Side-chain requirements for a nanobody against a PemK/MazF family toxin

The site examined here posed a problem of mixed chemistry. Leucine and valine side chains lay close to acidic, basic and neutral polar groups, so a binder had to cover hydrocarbon surface without stripping water from charges that it could not pair. The target was a PemK/MazF family toxin of a type II toxin-antitoxin system from Thermoplasmata, and the binder was a nanobody of 122 residues. None of the binders was made or assayed, and all structures and binding effects are computed predictions.

Target sequence: MIIENLQIWSADVWFEEGTQSKPRPVIVVDSVSYSILQLTSKTEREGYVIKDWEKAGLRKPSVIRTDRLVILRESDFKDYVGTLTERDVEGFLTYLRSNPPYH

Starting nanobody sequence: QVQLVESGGGSAQPGGSLRLSCAVSGSVGSIVLAGWFRQAPGKQRELVARIISPGNSTNYADSVKGRFTISRDNGWNTVYLQSNSLKPEDSAVYYCNVEAFLSPTVLVADYWGQGTQVTVSS

Here is the predicted structure of the unmutated complex.
């Protein structure tokens, strides 16, 4: 299993609620530490709004939440979903520069 | 410290080829893209080619499509620009650029080389 930066995976994100959670889409931002950002279909949520979500392998319009970085274990990654298109990579990086997480 | 060092520049005849290399060293973070830019005297710096992780998606300026090829090794230690069918209009200083995430903050870092001169005789 090779996990690379900017890949979208379905992964177990357990920590936040303390209860068992279903796998949810995440984007890898550091493949060495397994640092990720969560995606949400709640498009009113603050974050980067993915333009080409279908080409990225997502089933719904989605936002990359930039307000919380999560560190996973390798075993938390379940299924590869896809990758951002070039314009979404550029847009996401531009968004992060203008809206760095954790003020 | 991060260093990007370009090499492979120099003089060429029209129709010739040069292979530019960008050696990437230091604690550069999690690289997500690299690019080659160029700047001729009196002109703005312009994008020539870009390669994006994962999947090695590439993008080229219209003026170099079909003539130039960007590539990288598996570890992002070296980024290449194979520049074929060179024209006098390709004369410029060529700069390597790398963008990376800095762990754990997800800050985006932007690194530039000092440039290598390419001169194609008229």

Residues were numbered sequentially along each chain, not by an antibody scheme. In the starting model, binder V32 and L33 in CDR1 and F101, V106 and V108 in CDR3 covered a nonpolar patch that included target L6, V29, L93 and L96. Binder R50 and E99 formed salt bridges with target E90 and R97, respectively, on a helix that also met binder I52. Every replacement was made in the nanobody, and each mutant was built on and compared with the best design so far, termed the parent sequence.

S30N, in CDR1, was predicted to be equivalent to the parent sequence in binding. The serine had hydrogen-bonded to target D30, whereas the longer asparagine only grazed target N5 and D30. That bond appeared to contribute little, and serine was retained.

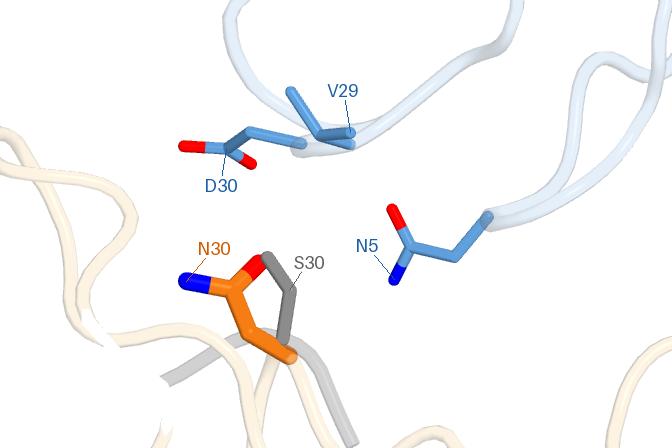
The S30N replacement beside target N5, V29 and D30, with the old side chain in gray, the new one in orange and target residues in blue. Each close-up shows one of several predicted models, with close polar atoms joined by dashes; the text goes by what most predictions agree on, which may be fewer bonds.

In simulations of the complex, the V106I mutant was predicted to bind more favorably than the parent sequence. At this CDR3 position, isoleucine kept valine's contacts with target V29, L96 and P101 and exchanged target L69 for L37 and T66. Binder S30 and S53 also gained hydrogen bonds to the target backbone at V29 and N5, respectively. The extra carbon probably filled the largely nonpolar recess more completely, and this mutant became the parent sequence.

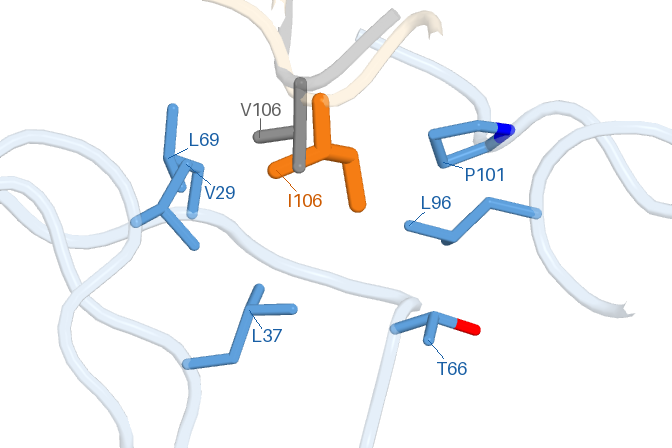
V106I among target V29, L37, T66, L69, L96 and P101.

E99D, in CDR3, pushed predicted binding downward. The glutamate had formed the salt bridge with target R97, and with aspartate the nanobody could not be placed reliably on the target. Since the charge was unchanged, the shorter side chain may have lacked the necessary reach. Glutamate was kept.

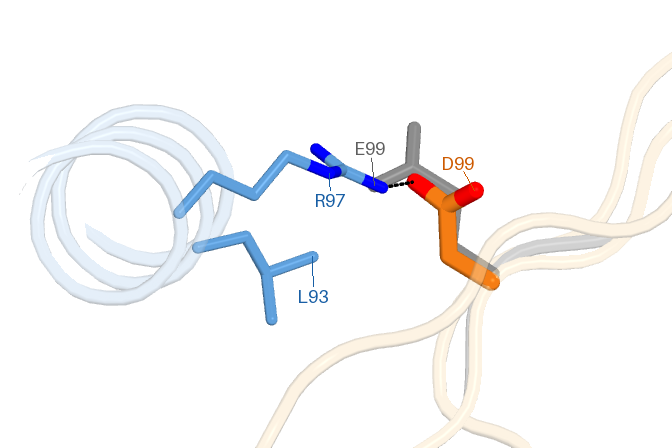
E99D with target L93 and R97.

Set against the parent sequence, P104M gave about the same computed binding. The CDR3 proline had only brushed target L69, and methionine reached target I71, but the hydrogen bonds from binder S53 to target N5 and from binder S103 to target D30 disappeared. Gain and loss may have cancelled, and the replacement was not adopted.

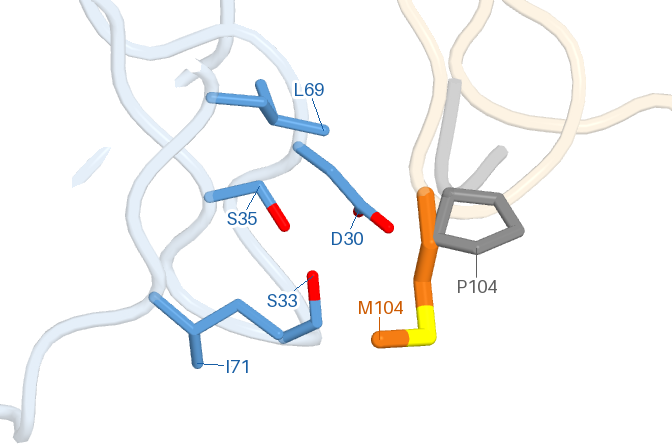
P104M near target D30, S33, S35, L69 and I71.

The I52L mutant, altered in CDR2, was modelled as binding about as favorably as the parent sequence. Both isomers lay against target E86 and V89, which suggested that this helical surface was indifferent to where the side chain branched. The parent sequence was unchanged.

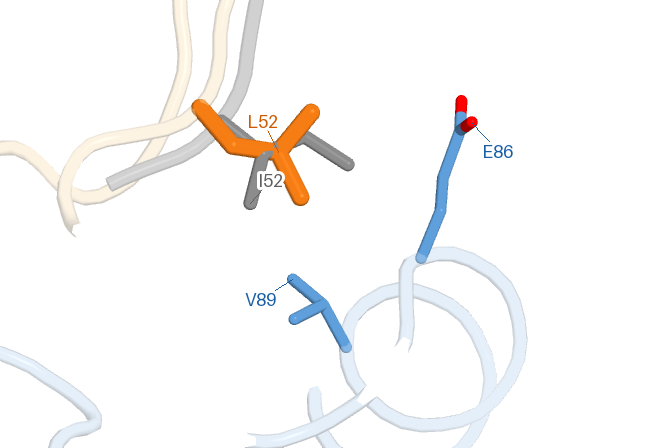
I52L against target E86 and V89.

G55M, also in CDR2, lowered predicted binding and was set aside. Glycine had made only marginal contact with target E4. Methionine rested on target T83, while binder S30 lost its bond to the backbone of target V29. A long nonpolar chain may have been poorly suited to this rather polar edge.

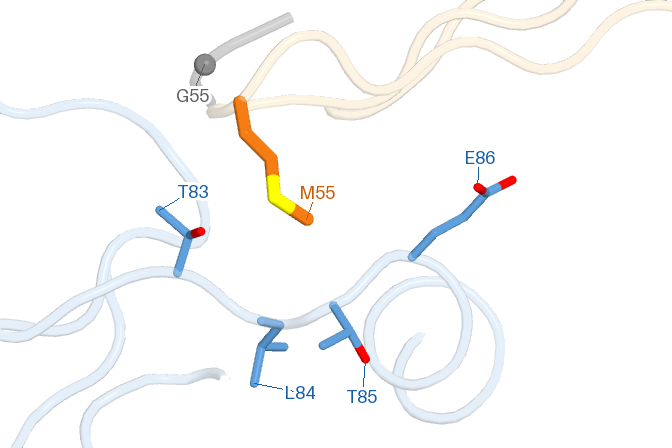
G55M alongside target T83, L84, T85 and E86.

For T105D versus the parent sequence, the prediction was weaker binding. This CDR3 threonine had skimmed target L69 and H103, and aspartate came just as lightly against target P101 and Y102. The adjacent binder I106 shifted from target T66 to L69. An unpaired charge next to the nonpolar recess was a plausible cause, and threonine stayed.

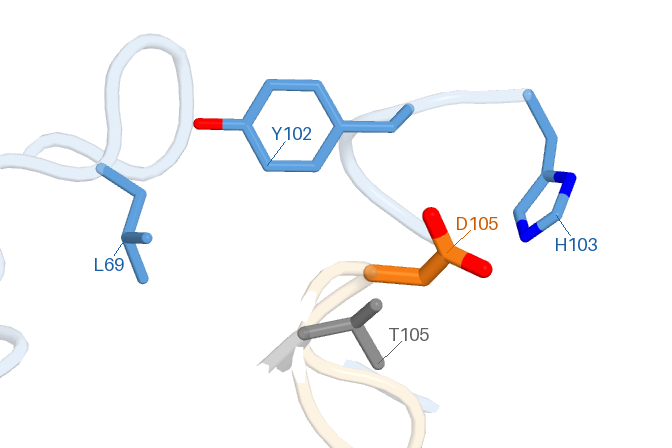
T105D near target L69, Y102 and H103.

In the simulated complex, the F101W mutant was computed to bind far less favorably than the parent sequence. Phenylalanine had sat amid target L6, V29, L93 and L96, and no dependable binding mode was found with tryptophan. The larger indole probably did not fit a pocket that the phenyl ring already filled, and the mutant was discarded.

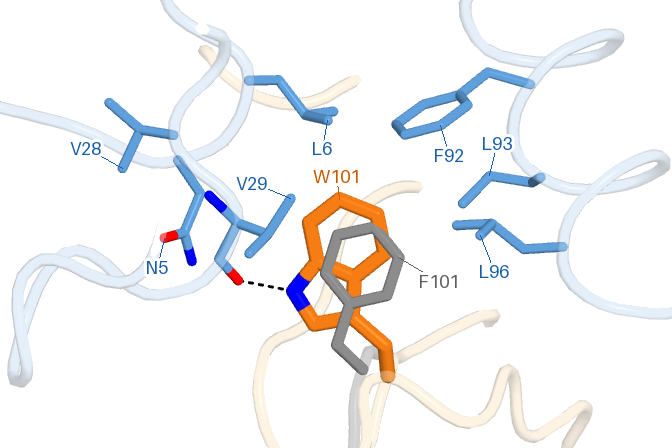
F101W surrounded by target N5, L6, V28, V29, F92, L93 and L96.

Together, L33V, S53G and F101Y drove predicted binding sharply downward. In the parent sequence, which was retained, L33 had touched target L93, S53 had bonded to the backbone of target N5, and F101 had occupied the pocket. The mutant had no reliable placement. A shortened side chain, a missing hydroxyl and a new hydroxyl among leucines could each have been costly, and their effects could not be separated.

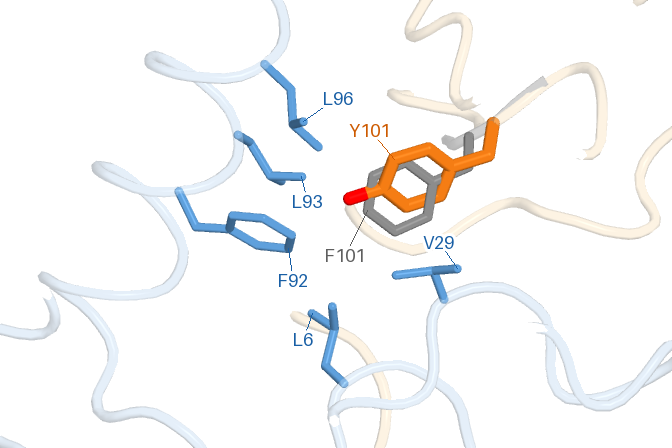
F101Y with target L6, V29, F92, L93 and L96.

The combination of I52W, S53N and S103A was predicted to be on a par with the parent sequence. Tryptophan covered target E86 and V89 as isoleucine had. Asparagine lost the backbone bond to target N5 and lay loosely by target E4, N5 and L6, while alanine touched target D30 without serine's hydrogen bond. Binder R50 gained a salt bridge with target E86. Position 52 thus seemed to have room for a large ring, although opposing effects could have been hidden. None of the three was kept.

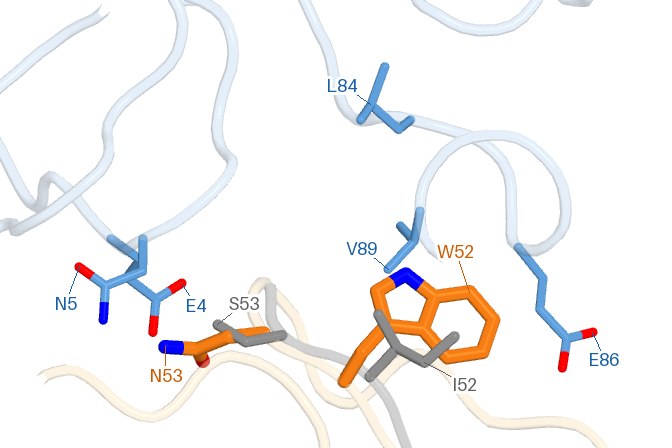
I52W and S53N near target E4, N5, L84, E86 and V89.

From simulations, the mutant carrying I52N, S53V and E99D was expected to bind much less favorably than the parent sequence. It altered the residues that had packed on target E86 and V89, bonded to target N5 and paired with target R97, and its position on the target was uncertain. E99D alone had caused a smaller decline, so the CDR2 replacements probably added to the loss, in unknown shares. The set was dropped.

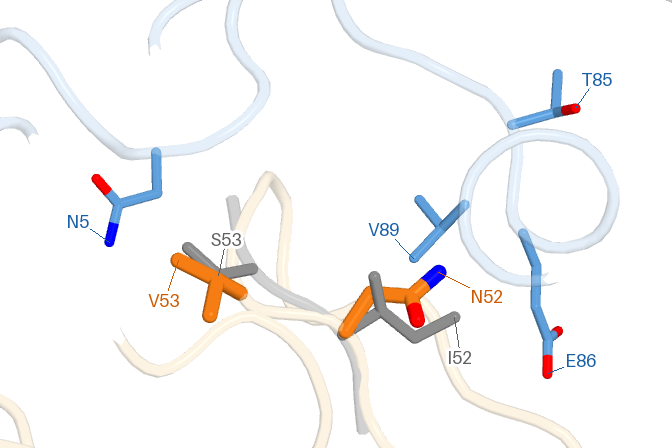
I52N and S53V with target N5, T85, E86 and V89.

R50Y, in CDR2, sent predicted binding steeply downward. Arginine had supplied the counter-charge to target E90, and the tyrosine mutant yielded no trustworthy complex. A neutral ring presumably could not replace a long, flexible cation facing the acidic part of the helix. Arginine remained.

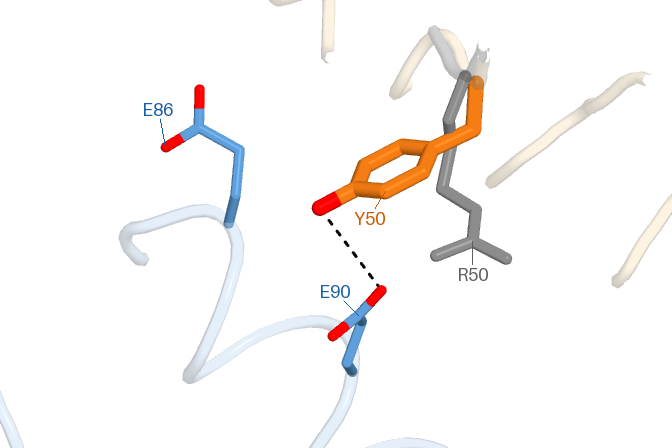
R50Y facing target E86 and E90.

Relative to the parent sequence, P104G gave stronger predicted binding and was carried forward. Glycine, like proline, hardly met target L69. Binder S30 lost its packing on target D30, the binder I31 backbone lost a hydrogen bond to target N5, and binder S103 lost one to target D30. The contacts therefore did not explain the gain. Glycine permits backbone angles closed to proline and methionine, and may have let CDR3 settle with less strain.

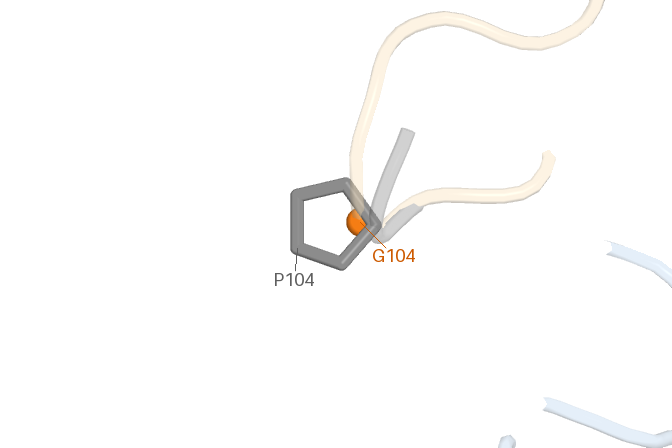
P104G, with no target residue close enough to be drawn.

In simulations, the G55Q mutant was predicted to bind about as favorably as the new parent sequence. Glycine had by then no persistent target contact, and glutamine hydrogen-bonded to the backbone of target L84. However, bonds from binder S30 to target D30 and from binder S53 to target N5 were lost. The amide seemed better tolerated than methionine, but the mutant was not retained.

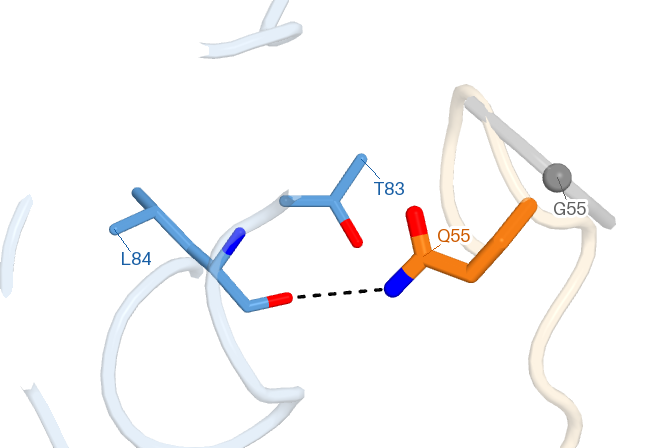
G55Q beside target T83 and L84.

P54L, in CDR2, pushed predicted binding far downward and was not kept. Leucine touched the same target residues as proline, namely E4, L6, Q7 and T83, but binder S53 lost its bond to target N5 and binder F101 lost contact with target L6. The compact, rigid proline had probably held the loop in a shape that let other parts of the interface seat closely.

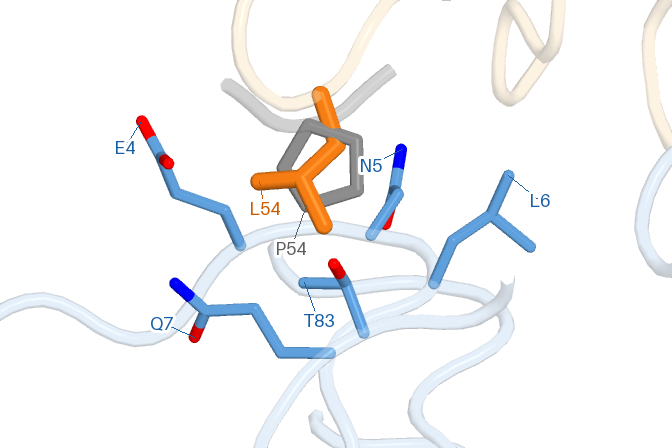
P54L against target E4, N5, L6, Q7 and T83.

Compared with the parent sequence, S103P was computed to bind more strongly, and it took over as the parent sequence. Neither serine nor proline made lasting contact with the target in these models, and binder S30 lost its hydrogen bond to target D30. With no new contact to account for the gain, one possibility was that proline restrained CDR3 in a useful conformation next to the flexible G104.

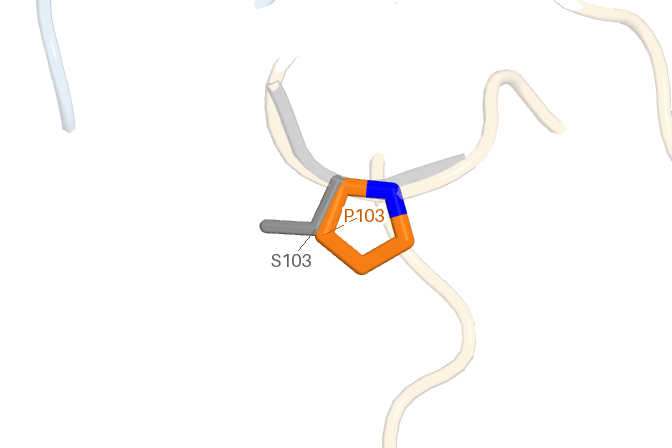
S103P, with no target residue near enough to be shown.

In simulations, the mutant combining I52Y, G55Q and N56S was predicted to bind more favorably than the parent sequence. Tyrosine preserved the packing on target E86 and V89 and added both packing and a hydrogen bond with target E90. Where glycine had no stable contact, glutamine packed against and bonded to target T83. Position 56 stayed clear of the target before and after, while binder S57 took over from binder N59 in touching and bonding to target E86. The added polar contacts plausibly suited this acidic, hydroxyl-bearing edge, but no single replacement could be credited, and G55Q alone had been neutral in an earlier background. All three were carried forward.

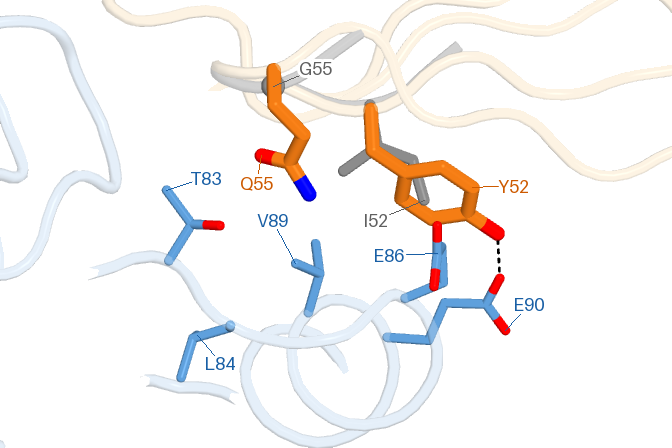
I52Y and G55Q with target T83, L84, E86, V89 and E90.

D110Y, in CDR3, moved predicted binding downward. Aspartate had lain at the limit of contact with target R97, and tyrosine packed directly against it. The new contact may have been worth less than a negative charge near the arginine, which can attract without touching. Aspartate was retained.

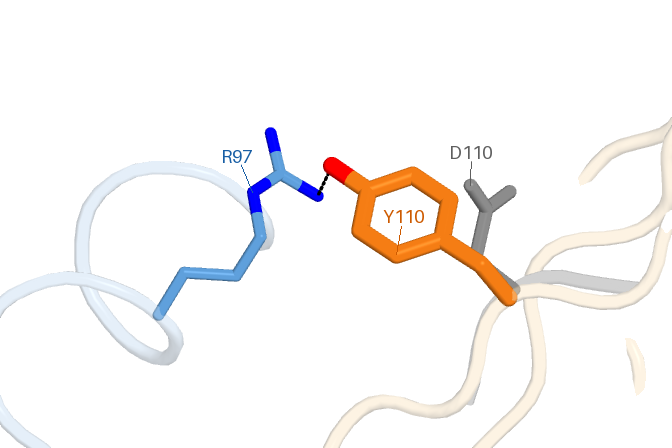
D110Y next to target R97.

S53I was predicted to bind more weakly than the parent sequence. The CDR2 serine now only grazed target N5 and L6, whereas isoleucine packed on both. A branched nonpolar group may have crowded the loop or shielded target backbone from water, though the contacts alone did not establish this. Serine was left in place.

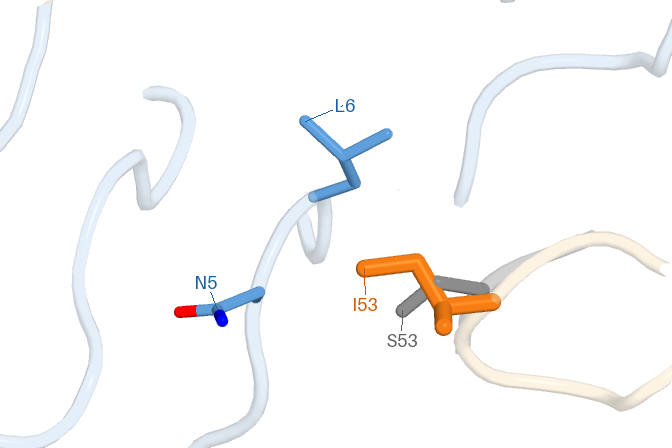
S53I against target N5 and L6.

The best design overall thus carried I52Y, G55Q, N56S, S103P, P104G and V106I. It was predicted to bind far better than the starting nanobody, and its interface was modelled with confidence. In that model, binder F101 also reached target F92, the binder G104 backbone hydrogen-bonded to target D30, and binder L107 lay against target Y102.

Final nanobody sequence: QVQLVESGGGSAQPGGSLRLSCAVSGSVGSIVLAGWFRQAPGKQRELVARIYSPQSSTNYADSVKGRFTISRDNGWNTVYLQSNSLKPEDSAVYYCNVEAFLPGTILVADYWGQGTQVTVSS

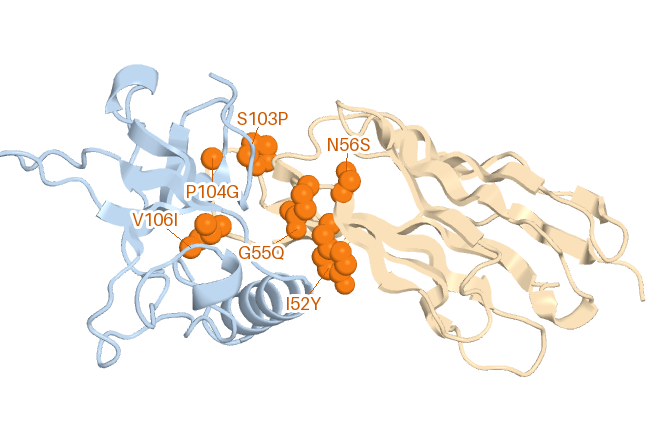
The whole final complex, with the target in pale blue, the binder in pale orange and side chains differing from the start as orange spheres.

Taken together, the predictions favored a closely fitted nonpolar center flanked by two salt bridges. The center called for phenylalanine at binder position 101 and isoleucine at 106, with binder V32, L33 and V108 covering target L93 and its neighbors. The flanks called for arginine at binder position 50 opposite target E90, and glutamate at 99 and aspartate at 110 near target R97. In CDR2, proline at 54 and a small polar residue at 53 were preferred. Position 52 accepted large side chains, and tyrosine there was favored as part of a set with Q55 and S56. In CDR3, proline at 103 and glycine at 104 seemed to act through loop shape. The predictions argued against enlarging binder F101, shortening E99, removing the charge at 50 or 110, placing an acid at 105, or putting bulky nonpolar side chains at 53 to 55, even where these made additional contact with the target.